Student: The target is an HTH lysR-type domain-containing protein from Eubacteriales: MTIQQIQYFLMAAEKMSFTETAKVMYVSQPAVSRQISLLEEEIGLELFRRNKSTLQLTGAGERLVAFFSKTFQEYREIRNELKTDAHKLSGVVTLGSTAVG

The starting nanobody, numbered sequentially along its chain, is: QVQLQESGGGLVQAGGSLRLSCAASGTSFSGDAMGWYRQAPGKQREWVAGITSVGVPFYADFVKGRFTISRDNAKNTVFLQMNSLKPEDTAVYYCNRISFNPYEDDAPWGKGTQVTVSS

Tutor: All structures and outcomes here are computed predictions, with no binding measurements behind them.

Student: What does G31F/P102G do to the binder?

Tutor: Predicted affinity decreases. In CDR3, P102 rests against target I3, Q7 and F72, and G31 in CDR1 only grazes the target. The variant cannot be placed reliably. Glycine may loosen a loop that proline stiffens, but either change could be responsible.

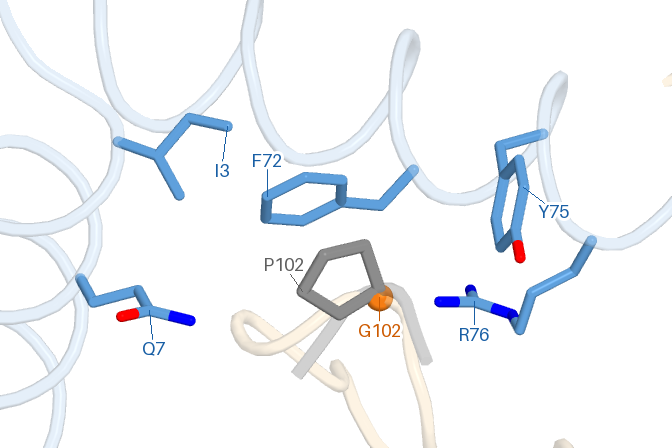
P102G near target I3, Q7 and F72, with the old side chain gray, the new orange and target residues blue. The close-ups each come from a single predicted structure, whose polar contacts are dashed; the description keeps to bonds found in a majority of the models.

Student: What about V54R/Y103F?

Tutor: This comes out ahead in the prediction and becomes the reference, the design we build on. In CDR2, V54 hardly reaches the target, whereas the longer arginine hydrogen-bonds to the backbone of target K15. In CDR3, F103 keeps the backbone bond to target R79 while its ring switches from I3 to Y75. Either could help.

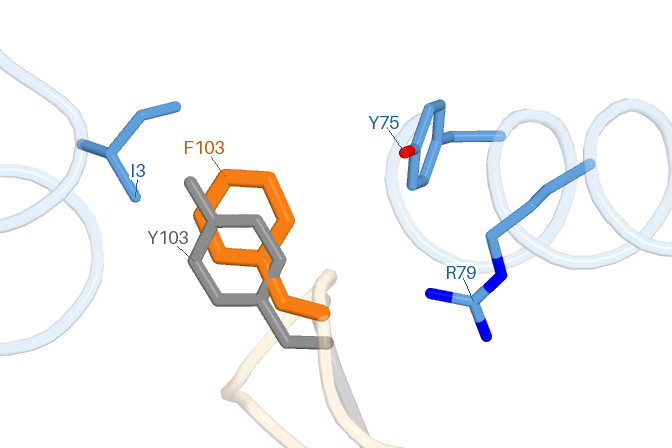
Y103F beside target I3, Y75 and R79.

Student: And S28T/T52L?

Tutor: Computed binding is essentially unchanged, so the reference stays. Position 28 in CDR1 has no stable contact either way. Position 52 in CDR2 trades target E14 for hydrophobic V65, and the pose moves, costing framework R45 its salt bridge to target E77. Gains and losses may cancel.

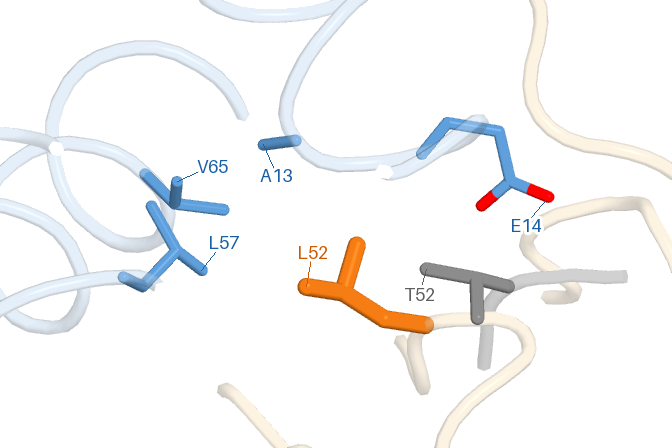
T52L with target E14 and V65.

Student: How does F58V/E104Y fare?

Tutor: Predicted affinity is much lower. F58 in CDR2 lies against target V65, while E104 in CDR3 is peripheral. Valine may be too short to replace the ring, but the variant's placement is too uncertain to tell.

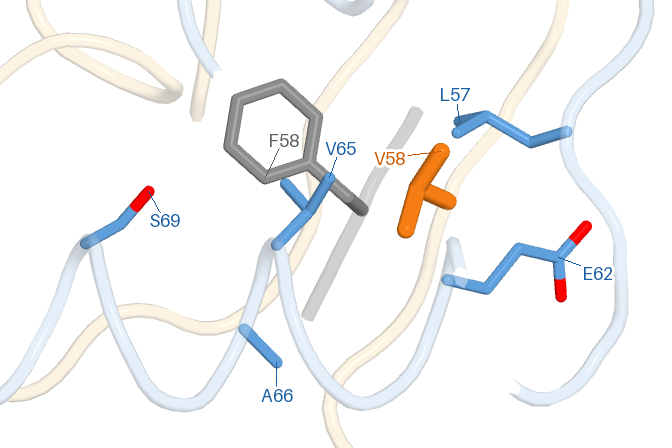
F58V near target V65, A66 and S69.

Student: What happens with F58I/D106Y?

Tutor: Computed binding goes down sharply, with no dependable pose. Besides removing the ring at 58, this replaces D106 in CDR3, which hydrogen-bonds to target Q73 and pairs with R76. Tyrosine removes a negative charge near target E77 but cannot form that salt bridge.

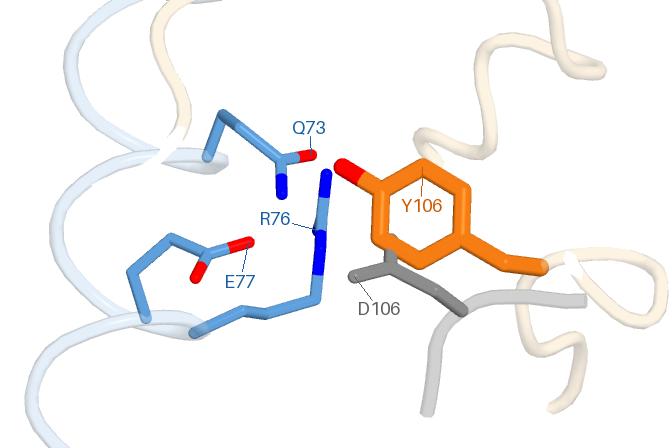
D106Y laid onto the earlier design's pose, beside target Q73, R76 and E77.

Student: And A33R/E104Y?

Tutor: Predicted affinity increases greatly, making this the reference. In CDR1, A33 merely brushes target E14, but arginine lies along it, forms a salt bridge and hydrogen-bonds to S69. Y104 gains a backbone bond to target R76, and the binder repositions. Charge pairing is a plausible cause, though this round does not isolate it.

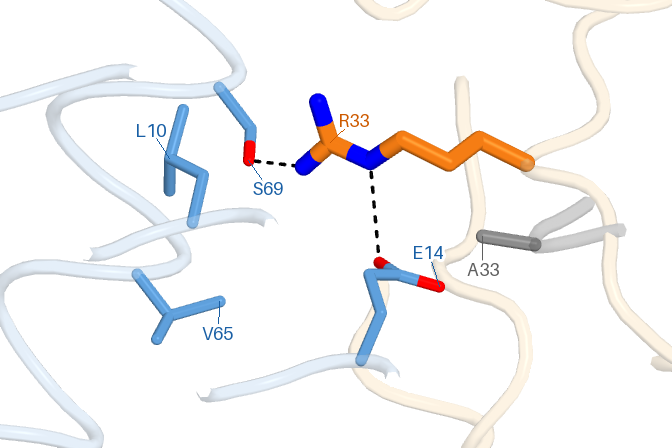
A33R with target E14 and S69.

Student: What does P57K/N101L give?

Tutor: It falls far behind in the prediction. Position 57 in CDR2 stays marginal. In CDR3, N101 has a backbone bond to target R76, whereas leucine meets Q7 and M25. Binder P102 and F103 lose target F72 and Y75 respectively, suggesting the loop is unseated.

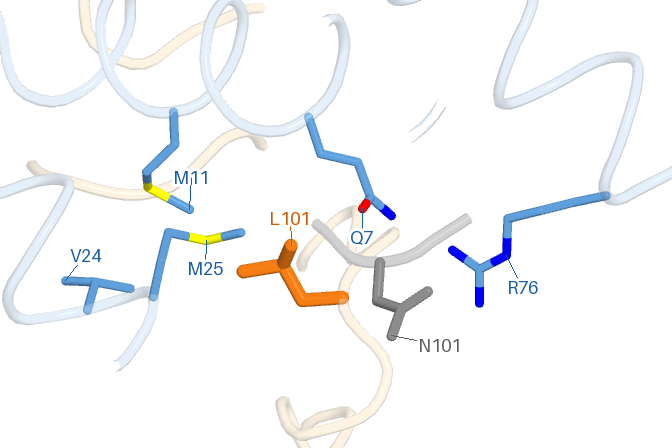
N101L among target Q7, M25 and R76.

Student: How about R33I/S99G?

Tutor: The design is much less likely to bind, by the model. Isoleucine gives up the salt bridge to target E14 and the bond to S69, and binder S53 loses its bonds to E14. G99 in CDR3 keeps its backbone bond to target R76, so the contacts point toward position 33, although glycine's flexibility may contribute.

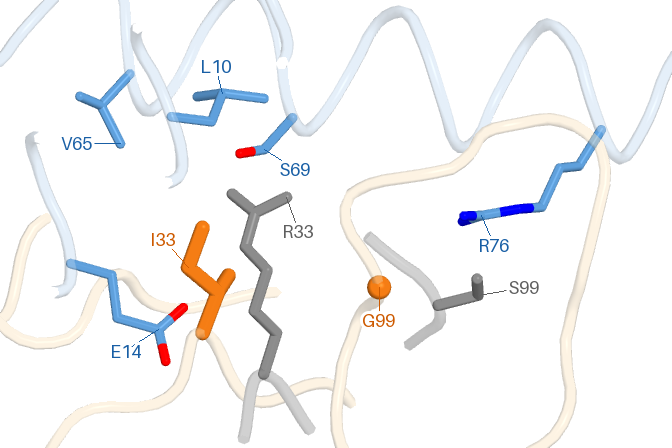
R33I/S99G with target E14, S69 and R76.

Student: And F58E/S99Q?

Tutor: Predicted affinity decreases steeply, and the model finds no convincing arrangement. In the reference, F58 leans on target S69 and K70, and the S99 backbone bonds to target R76. Charge replacing a ring, or extra bulk at 99, might disturb that fit.

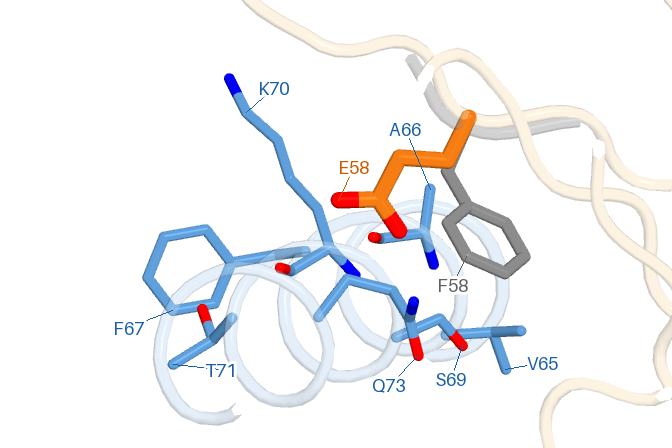
F58E laid onto the earlier design's pose, near target S69 and K70.

Student: What comes of R54Y/F100N?

Tutor: Computed binding goes down. F100 in CDR3 nestles among target Q7, L10, M11 and M25; asparagine keeps M11 and makes a backbone bond to Q7. Position 54 leaves target E14 and M16 for L57. A small polar residue at 100 probably covers its greasy patch poorly, but both changes may matter.

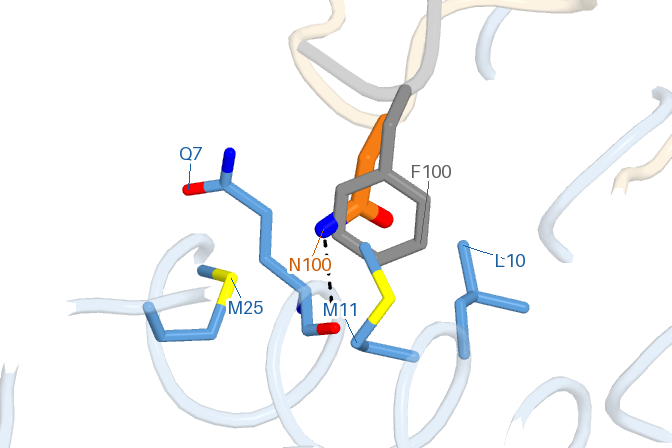
F100N among target Q7, L10, M11 and M25.

Student: And R54K/S99N?

Tutor: Predicted affinity is far lower. The reference has R54 against target E14 and M16, and S99 backbone-bonded to target R76. Lysine preserves charge and asparagine polarity, yet no trustworthy pose emerges, so contacts cannot explain the drop.

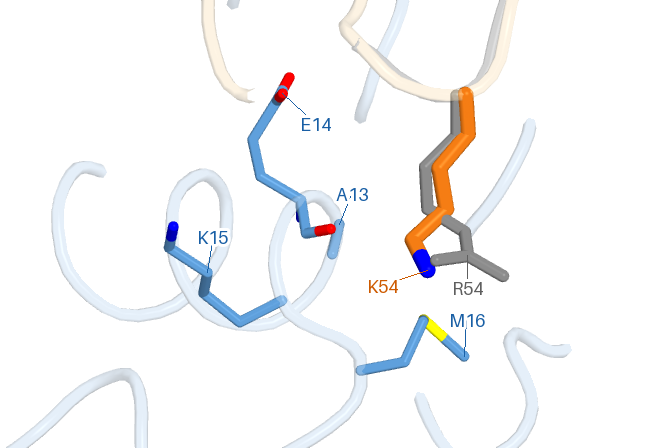
R54K laid onto the earlier design's pose, beside target E14 and M16.

Student: Where does F100Y/Y104E land?

Tutor: It comes out behind in the prediction. Y100 holds target M11 and M25 but loses Q7 and L10, perhaps because its hydroxyl fits awkwardly. E104 makes backbone bonds to target R76 and R79, while binder S99 loses its own to R76.

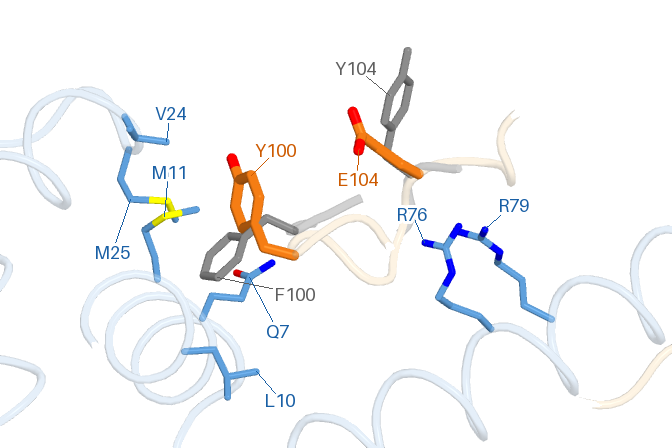
F100Y/Y104E with target M11, M25, R76 and R79.

Student: What about S53L/F100I?

Tutor: Predicted affinity holds about level, and the reference stays. In CDR2, L53 replaces a side-chain hydrogen bond to target E14 with packing and keeps the backbone bond. I100 retains target L10 and M11, so a ring may not be essential there.

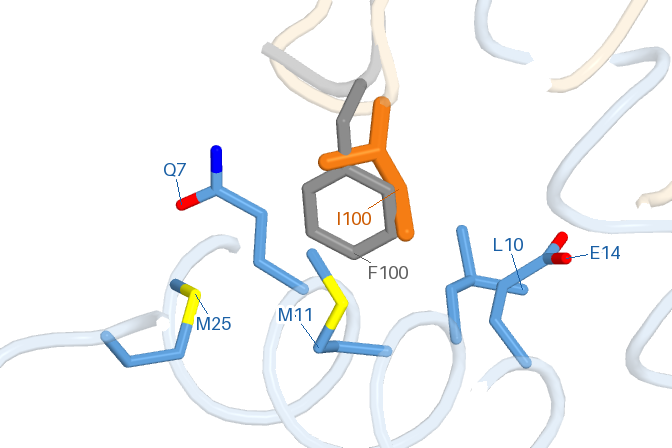
F100I near target L10 and M11.

Student: And T52F/Y104E?

Tutor: Computed binding goes up, giving a new reference. T52 only skims the target, whereas the larger phenylalanine covers target A13 and E14. Position 104 returns to glutamate and loses its backbone bond. The pose adjusts, restoring framework Y37 against target Q73, while binder R33 loses target S69. The ring plausibly fills spare room, though it is not tested alone.

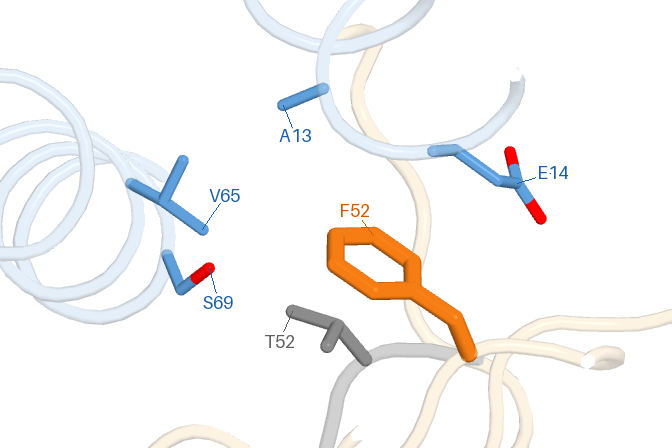
T52F beside target A13 and E14.

Student: How does R33F/N101L do?

Tutor: By the model, it is far less likely to bind. F33 still touches target E14 but cannot pair with its charge. L101 again leaves target R76 for M25, and the binder shifts. Both replace polar side chains with hydrophobic ones, and either could be costly.

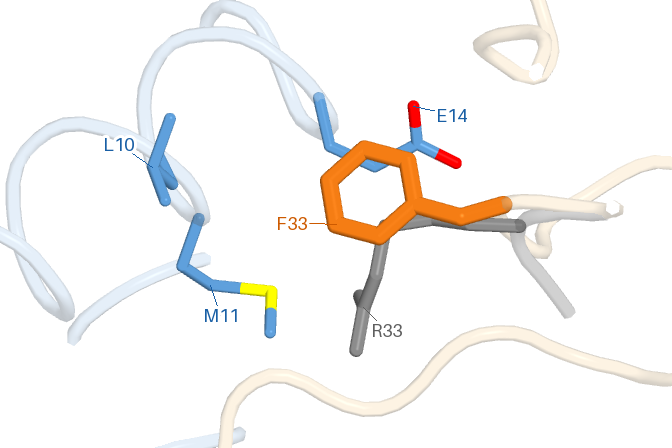
R33F with target L10, M11 and E14.

Student: And F100L/E104Q?

Tutor: Predicted affinity is lower. L100 keeps target Q7 and L10 and adds M11, while position 104 remains peripheral. Binder R54 moves from the backbone of target A13 and E14 to that of K15. These contacts offer no clear explanation.

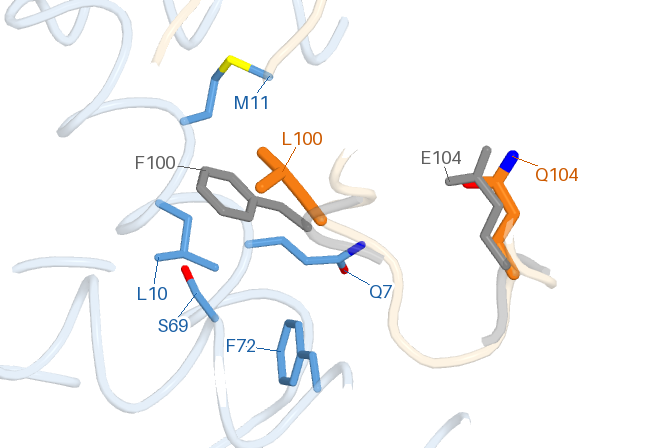
F100L/E104Q with target Q7, L10 and M11.

Student: What follows from F52L/R54K?

Tutor: Computed binding goes down a long way. L52 keeps target E14 but loses A13, and K54 bonds to the backbone of target K15 instead of A13 and E14. The broad ring and arginine's forked hydrogen-bonding tip may fit this helix end better.

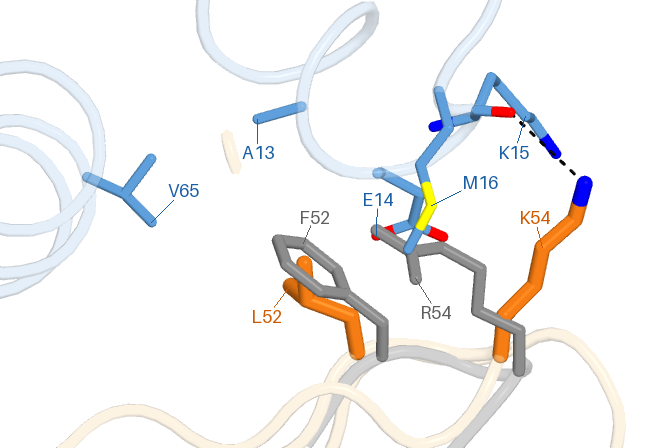
F52L/R54K beside target A13, E14 and K15.

Student: And S99N/P102G?

Tutor: It comes out far behind in the prediction. N99 and G102 make backbone bonds to target R76 and R79 respectively, but proline's contact with target I3 and F72 disappears, as does binder R45's salt bridge. The new bonds apparently do not compensate.

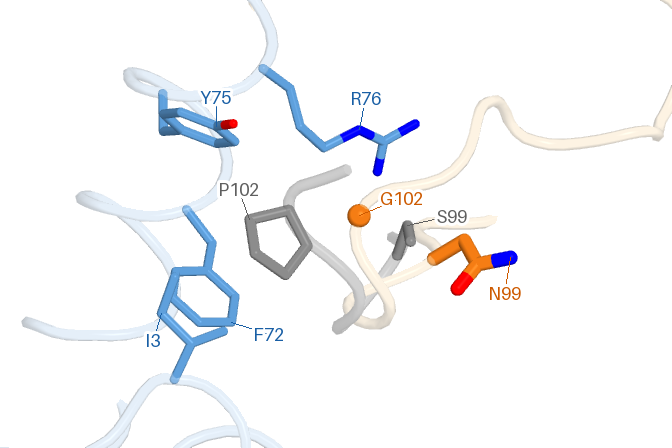
S99N/P102G with target I3, F72 and R76.

Student: What does F52Q/F103L do?

Tutor: Predicted affinity decreases greatly. Q52 loses target A13, L103 keeps target Y75 but loses I3, and binder R33's salt bridge breaks. Either ring may help hold the binder in position.

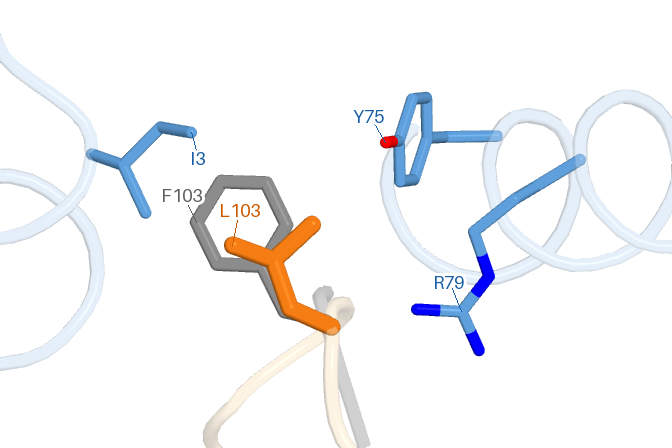
F103L near target I3, Y75 and R79.

Student: Which design is best overall?

Tutor: The reference carrying A33R/T52F/V54R/Y103F, with a confidently modelled interface and predicted affinity far above the start: QVQLQESGGGLVQAGGSLRLSCAASGTSFSGDRMGWYRQAPGKQREWVAGIFSRGVPFYADFVKGRFTISRDNAKNTVFLQMNSLKPEDTAVYYCNRISFNPFEDDAPWGKGTQVTVSS

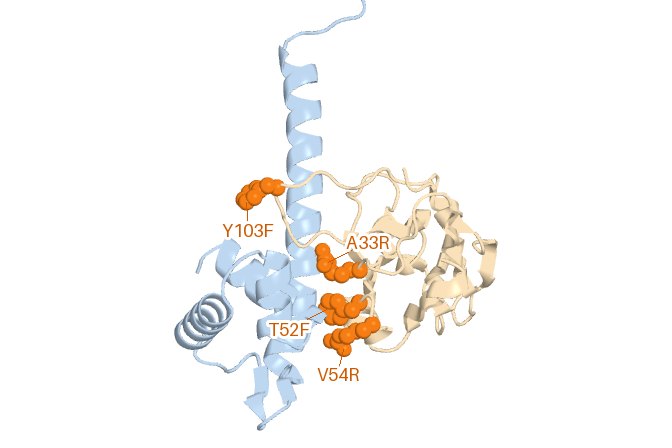
The final complex, with the target pale blue, the binder pale orange and side chains that differ from the start as orange spheres.

Student: So what does this target want from a binder?

Tutor: The predictions favor surrounding target E14 with binder R33 for charge pairing, F52 for aromatic cover and R54 for hydrogen bonds to the backbone. In CDR3, they favor hydrophobic F100 against target L10, with isoleucine tolerated in one pairing, and P102 and F103 against target I3, F72 and Y75. Binder N101 supplies a backbone bond to target R76, and acidic D105 and D106 pair with target R79 and R76. Binder Y37, Q44, R45, W47 and F58 line the target's helical stretch from V65 to E81.

Designs fare worse in the model when they remove the charge at binder position 33, lose the ring at 58, replace S99 or R54, or introduce L101 or G102. Every round pairs two changes, so these single-position preferences remain inferences.